The target is a DfsB family protein from Alphaproteobacteria.

Target sequence: MAATTRDELPATNLKEYRKLEALIADLSGEQATIKDDDDTSIKDVIGHRAHWIDLFLGRYEDGQAGKEVSFPAPGYKWNQLKAYNAALREAQAGLSWDEAREPLSANHARLVAFVTRHDDADLYGGPMQGASNDWTPGRWAQAAGPSHCRSAAKHIRQILKRRAR

Starting nanobody, numbered sequentially along its chain: QVQLQESGGGLVQAGGSLRLSCAASGRISSILLMGWYRQAPGKERELVATILFDDFELYADSVRGRFTIARDNAKNTVYLQMNSLNPEDTAVYYCNAFMTDSSGDSPRKYWGQGTQVTVSS

Co-folded model of the target and the binder:
Amino acid sequence: MAATTRDELPATNLKEYRKLEALIADLSGEQATIKDDDDTSIKDVIGHRAHWIDLFLGRYEDGQAGKEVSFPAPGYKWNQLKAYNAALREAQAGLSWDEAREPLSANHARLVAFVTRHDDADLYGGPMQGASNDWTPGRWAQAAGPSHCRSAAKHIRQILKRRAR
Amino acid sequence: QVQLQESGGGLVQAGGSLRLSCAASGRISSILLMGWYRQAPGKERELVATILFDDFELYADSVRGRFTIARDNAKNTVYLQMNSLNPEDTAVYYCNAFMTDSSGDSPRKYWGQGTQVTVSS
Repeated sequence: MAATTRDELPATNLKEYRKLEALIADLSGEQATIKDDDDTSIKDVIGHRAHWIDLFLGRYEDGQAGKEVSFPAPGYKWNQLKAYNAALREAQAGLSWDEAREPLSANHARLVAFVTRHDDADLYGGPMQGASNDWTPGRWAQAAGPSHCRSAAKHIRQILKRRAR
Repeated sequence: QVQLQESGGGLVQAGGSLRLSCAASGRISSILLMGWYRQAPGKERELVATILFDDFELYADSVRGRFTIARDNAKNTVYLQMNSLNPEDTAVYYCNAFMTDSSGDSPRKYWGQGTQVTVSS
């Protein structure tokens, strides 16, 4: 369930992260790098989510600094999301499982700190500064953290179930 | 139609520095990332560093803190500053890019011919 108040967001963020972490805690590099039918590995899923937390925090910082906020990232436009994600996957392809998973825990900690230090007005009082849509910072944070962790956990459970050992 | 050209390789003593360059030319629509891989004799090609168009940088653990990747978008060029070189860094260094050419919508991987880096003790 998506958080709609400042008080709900920290609990939802921790809950979904811990579910995801539990699924991957004991995976070997071999298990994490096997590609499924969609040419997607558990490593790919995890690297993607870790990076998108960083992208959110960067957009928030750019907006607070008075810069125009770009989505998904500086130099890209909304209709280039697929191209951005393809480039990200290519950039991460050479990382080991340990190298790809470590940023998830680090960026989760950064997101926890972000949510903790901001109040209701900061998170839900209005659209994020500099962004071109009407999403609040809290809504952006929900998407980058809890929602992405939930979808990643669902995807990884499906992968593991199909591998049947 | 698209070409990547490395330069800056050579022979250097341990502890020294080199700066590699790679320029992309031809009918380029957009560059999504550029990076560096290396291959030592008898080994698989391995990641060194990559930089996305938004300047997000990735490094292999073996070079982190010693090598720095940078880009100049006006010149379609990526650089690799290599400091504190040791003999284990000896390899052919390959530039790569993930980019669309003039025809289109699907980006493809492109590789340079490679430049030799040799670090003597």

All structures and binding effects described here come from computation, not from measurement.

In the binder's CDR2, Thr50 rests against target Ala91 and Phe56 against target His51. Does Thr50Met with Phe56His weaken predicted binding?

Yes, greatly. No reliable binding pose emerges, so there are no new contacts to examine, and neither substitution can be blamed alone. The starting design remains the template, the best design so far, on which each trial builds.

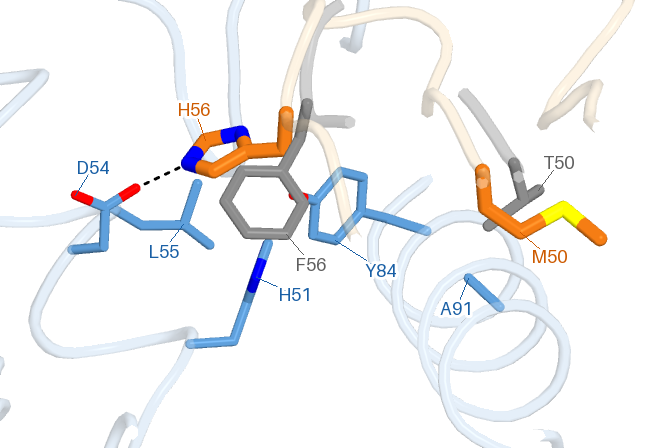
Thr50Met and Phe56His near target His51, Tyr84 and Ala91, with old side chains gray, new ones orange and target residues blue. Only one of the repeated predictions is pictured each time, with dashes for its possible hydrogen bonds; the text follows the consensus of the predictions, so the two can differ.

Binder Asn96, in CDR3, only grazes target Glu90. True or false: Asn96Thr strengthens predicted binding?

True, and Thr96 enters the template. The threonine makes no lasting contact with the target, so the contacts do not explain the gain.

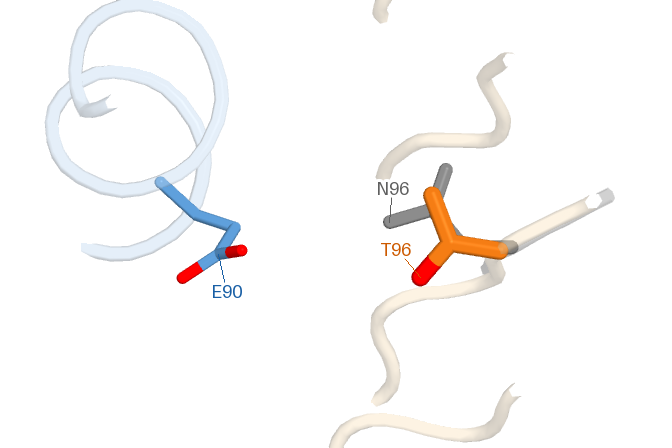
Asn96Thr beside target Glu90.

Binder Leu52, in CDR2, lies against the target's helical Ala87 and Ala91. Does Leu52Lys help, hurt or make no difference?

It hurts predicted binding, so Leu52 stays. Lysine keeps both alanine contacts and hydrogen-bonds to target Tyr84, while binder Leu58 gains target Leu95. However, binder Leu32 loses target Ala87, and binder Asp54 loses target Pro74. Burying a charge in this largely nonpolar patch may cost more than the hydrogen bond repays.

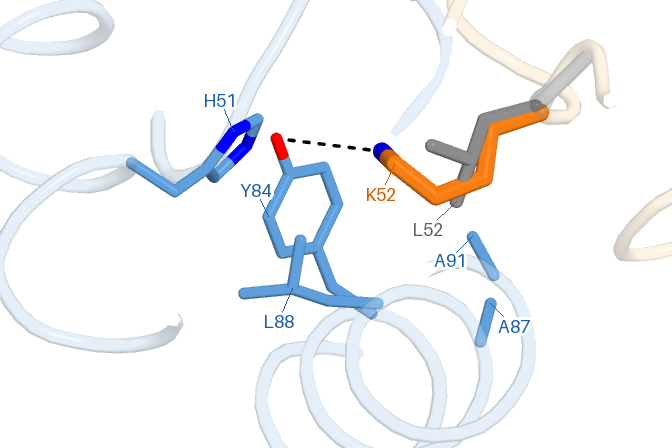
Leu52Lys among target Tyr84, Ala87, Leu88 and Ala91.

Binder Leu52 touches target Ala87 and Ala91, while Phe98 in CDR3 covers target Ala86, Ala87 and Glu90. Is Leu52Val with Phe98Tyr expected to weaken binding?

Yes, severely, and the template is unchanged. The model finds no convincing pose. A shorter side chain at 52 or an added hydroxyl at 98 could disturb packing on the helix, but the trial cannot separate them.

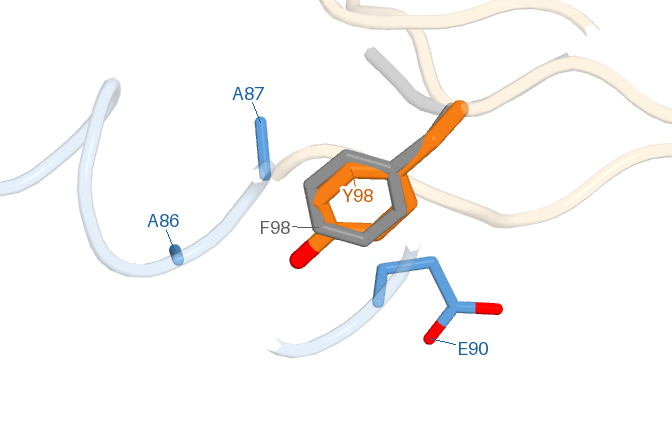
Phe98Tyr beside target Ala86, Ala87 and Glu90.

Binder Leu58, in CDR2, meets target Ala91 and Gln92. True or false: Leu58Val improves modelled binding?

True, and Val58 is carried forward. Valine keeps Ala91 and trades Gln92 for the target's nonpolar Leu95. Binder Thr50 gains a hydrogen bond to the Ala91 backbone, and binder Phe56 reaches target Leu88. The shorter side chain may let CDR2 settle closer to the helix.

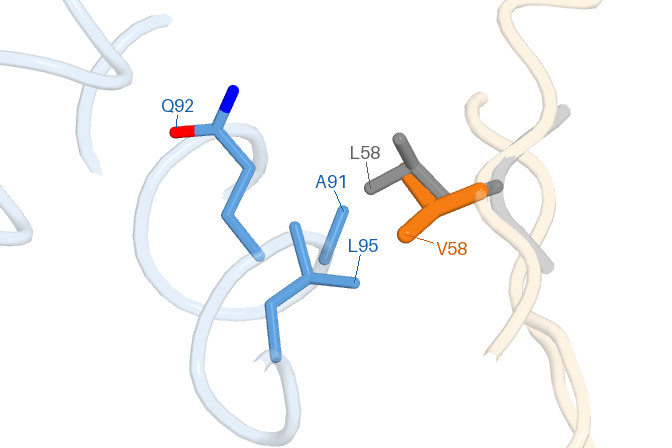
Leu58Val with target Ala91, Gln92 and Leu95.

Binder Asp54, in CDR2, touches target Ala73, Pro74 and Tyr84, hydrogen-bonding to the tyrosine. Lys109, in CDR3, forms a salt bridge with target Glu90. Is Asp54Val with Lys109Asn helpful, harmful or neutral?

Very harmful in the prediction, and neither is kept. The binder adopts a different pose, with Val54 making no stable contact. Asn109 hydrogen-bonds to target Glu90 and the Ala87 backbone and touches Ala91. These contacts apparently cannot replace the original polar pairings, though each substitution's share is unknown.

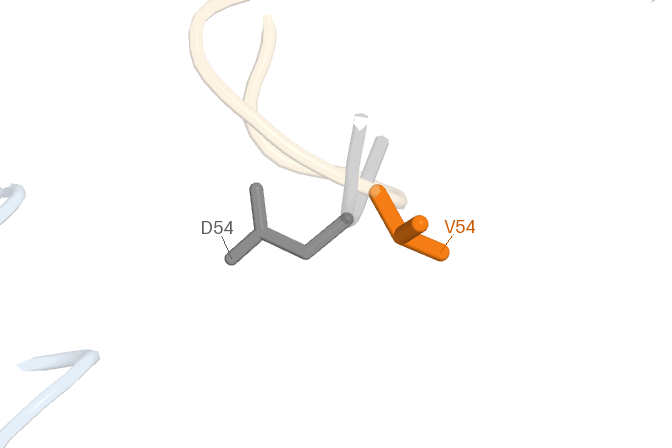
Asp54Val with the old binder laid onto the new pose, and no target residue near enough to draw.

Binder Leu52 now nestles among target Tyr84, Ala87, Leu88 and Ala91, whereas Asp101 in CDR3 has no regular target partner. Does Leu52Gly with Asp101Arg weaken computed binding?

Yes, by a wide margin, and the template stands. No dependable pose is found. Removing a well-packed side chain is a plausible cause, but the charge reversal at 101 may contribute.

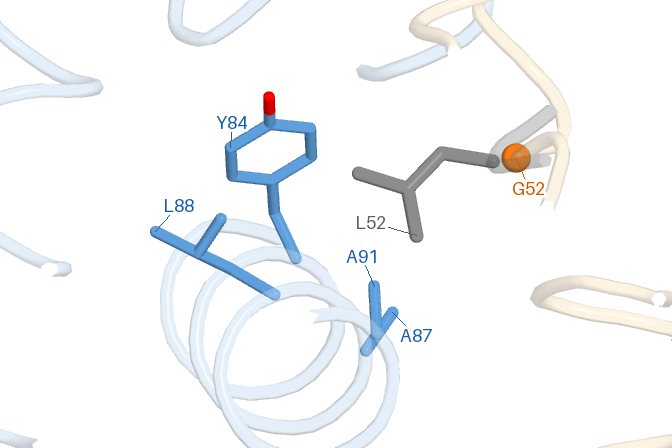
Leu52Gly facing target Tyr84, Ala87, Leu88 and Ala91.

Binder Asp54 sits against the target's Ala73–Pro74 loop and hydrogen-bonds to its Tyr84. True or false: Asp54Tyr alone strengthens predicted binding?

False; it becomes much weaker, and Asp54 stays. The pose shifts, tyrosine finds no consistent partner, and binder Lys109 no longer packs against target Glu90. The ring is probably too bulky for a site that suits a short hydrogen-bond acceptor.

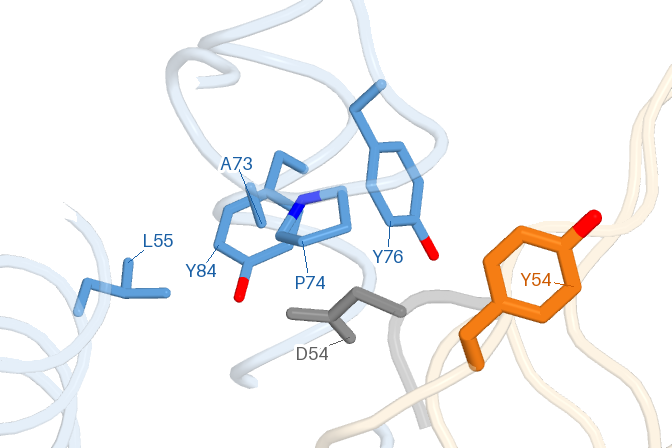
Asp54Tyr near target Ala73, Pro74 and Tyr84.

Binder Leu52 contacts target Tyr84, Ala87, Leu88 and Ala91, and binder Phe98 contacts target Ala86, Ala87 and Glu90. How does Leu52Phe with Phe98Ser rate: better, worse or neutral?

Far worse for predicted binding, so both are dropped. Without a trustworthy pose, crowding at 52 and lost packing at 98 remain only possible explanations.

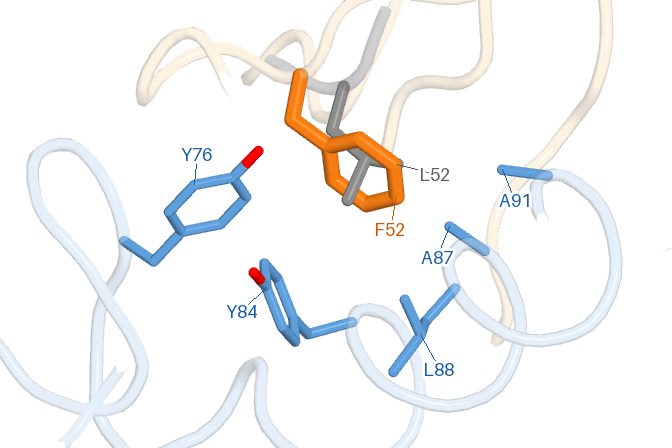
Leu52Phe among target Tyr76, Tyr84, Ala87, Leu88 and Ala91.

The ring of binder Phe98 spans target Ala86, Ala87 and Glu90. Does Phe98Leu weaken modelled binding?

Yes, sharply, and the template keeps Phe98. Leucine holds Ala87 and Glu90 but misses Ala86, while binder Leu32 gains a backbone hydrogen bond to target Tyr76. Being hydrophobic seems insufficient here, as a broad, flat ring may cover the small alanines better.

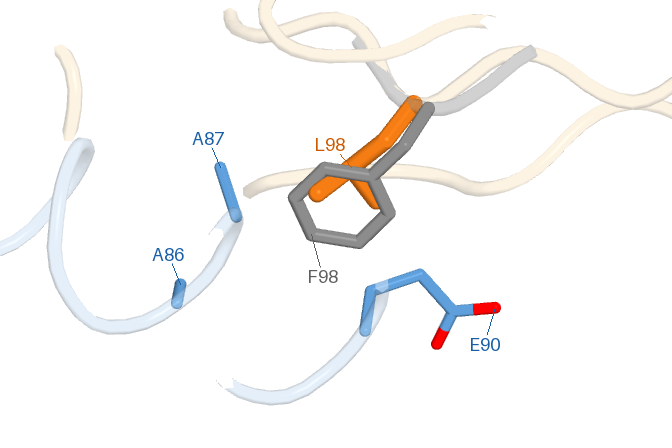
Phe98Leu against target Ala86, Ala87 and Glu90.

Binder Phe53, in CDR2, leans on the target's loop residues Gly75 and Tyr76. True or false: Phe53Met strengthens predicted binding?

False; it is essentially unchanged, and Phe53 stays. Methionine gives up Gly75 but still touches Tyr76. The binder's backbone gains hydrogen bonds to that tyrosine at 53 and 32, while its Asp54 loses packing against target Tyr84. Gains and losses may roughly cancel.

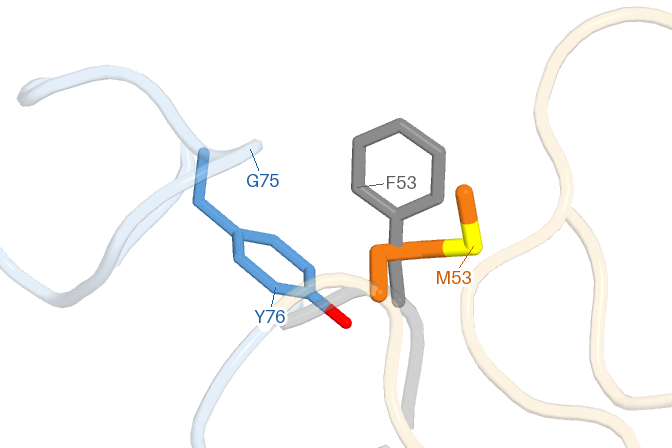
Phe53Met beside target Gly75 and Tyr76.

Binder Phe98 touches the target's acidic Glu90 as well as Ala86 and Ala87. Does Phe98Arg help, hurt or change little?

It hurts predicted binding badly and is not kept. Arginine forms a salt bridge with Glu90 but abandons both alanines. Elsewhere, the binder gains hydrogen bonds to target Gln80 and Tyr76, its Leu33 replaces Leu32 against target Ala87, and its framework Leu47 loses target Gly94 and Leu95. A charge pair seems a poor exchange for the lost packing.

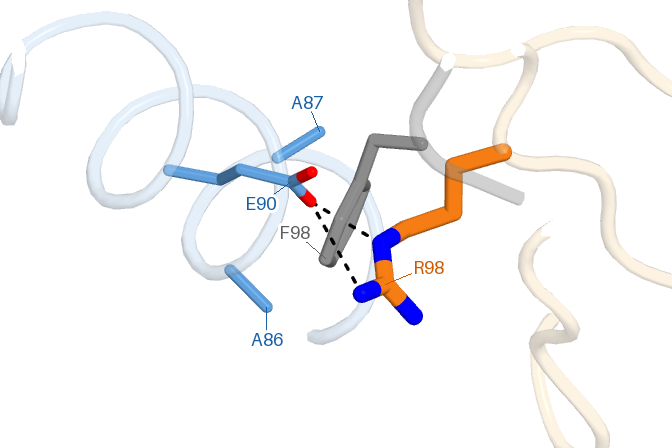
Phe98Arg with target Ala86, Ala87 and Glu90.

Binder Leu32, in CDR1, touches target Tyr76, Ala83 and Ala87, and binder Asp54 engages target Ala73, Pro74 and Tyr84. Does Leu32Ile with Asp54Glu weaken computed binding?

Yes, greatly, so the template holds. Isoleucine loses Ala83, glutamate makes no persistent contact, and binder Thr50 and Leu52 both come off target Ala91. Glutamate retains the charge, which suggests that length matters at 54, although Ile32 may share the blame.

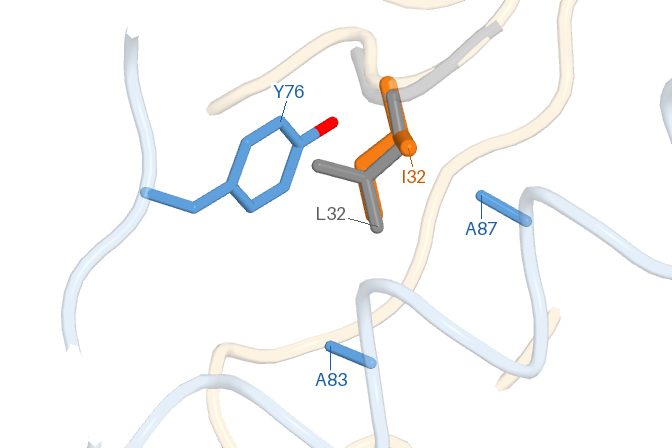
Leu32Ile near target Tyr76, Ala83 and Ala87.

Binder Leu33, in CDR1, meets target Glu90 and Ala91, while binder Leu52 lies on target Tyr84, Ala87, Leu88 and Ala91. True or false: Leu33Val with Leu52Met strengthens predicted binding?

True, and both join the template. Valine adds target Ala87 and methionine keeps all of leucine's partners, though binder Asp54 loses packing against Tyr84. A compact valine and a flexible, uncharged methionine may fit the helix more snugly, but neither can be credited alone.

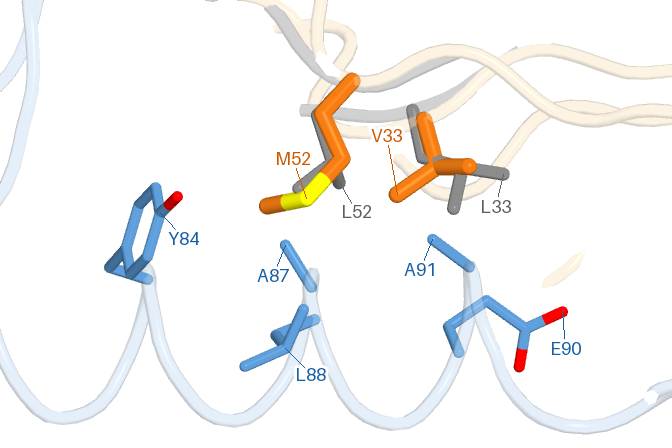
Leu33Val and Leu52Met along target Tyr84, Ala87, Leu88, Glu90 and Ala91.

Binder Phe53 rests on target Gly75 and Tyr76. Is Phe53Tyr helpful, harmful or neutral?

About neutral for predicted binding, so Phe53 remains. Tyrosine touches the same residues, and its hydroxyl appears to add little.

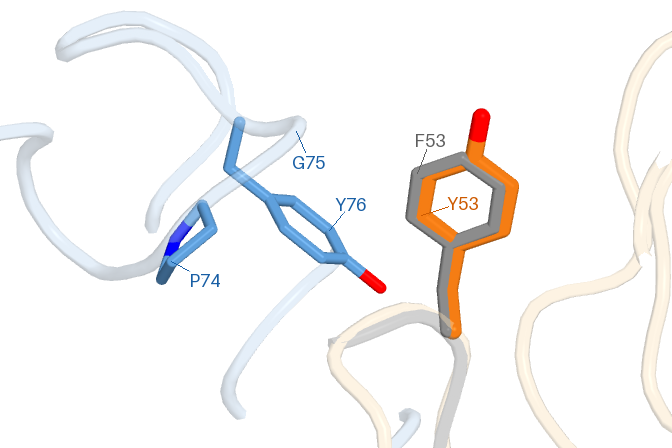
Phe53Tyr beside target Pro74, Gly75 and Tyr76.

The best design overall carries Leu33Val, Leu52Met, Leu58Val and Asn96Thr. It is predicted to bind far better than the starting nanobody, with a confidently modelled interface.

Final sequence: QVQLQESGGGLVQAGGSLRLSCAASGRISSILVMGWYRQAPGKERELVATIMFDDFEVYADSVRGRFTIARDNAKNTVYLQMNSLNPEDTAVYYCTAFMTDSSGDSPRKYWGQGTQVTVSS

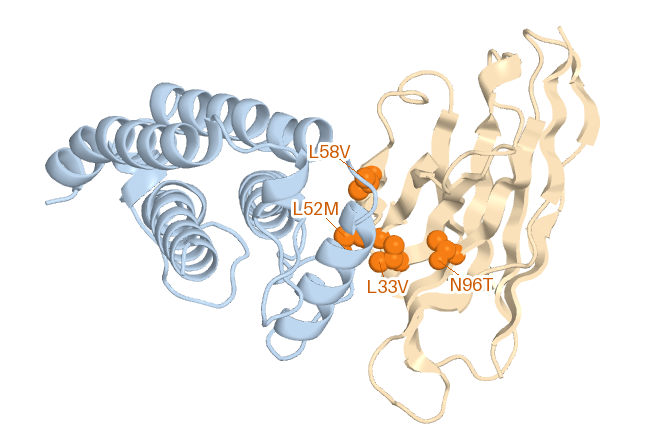
The final complex, with the target pale blue, the binder pale orange and the side chains that differ from the start as orange spheres.

The predictions favor a binder that covers the target helix around Tyr84, Ala87, Leu88 and Ala91 with closely fitted nonpolar side chains: phenylalanine at 98, valine at 58, and valine at 33 paired with methionine at 52. Binder Leu32, Leu47 and Phe56 extend this surface, and position 53 accepts phenylalanine, tyrosine or methionine against target Tyr76. Threonine is preferred to asparagine at 96, for no evident reason.

The favored polar links join binder Asp54 to target Tyr84, binder Thr50 to the target's Ala91 backbone, and binder Lys109 to target Glu90, although only Asp54 is tested alone. The predictions argue against lysine at 52, against giving up the ring at 98 even for a salt bridge, and against replacing the short aspartate at 54.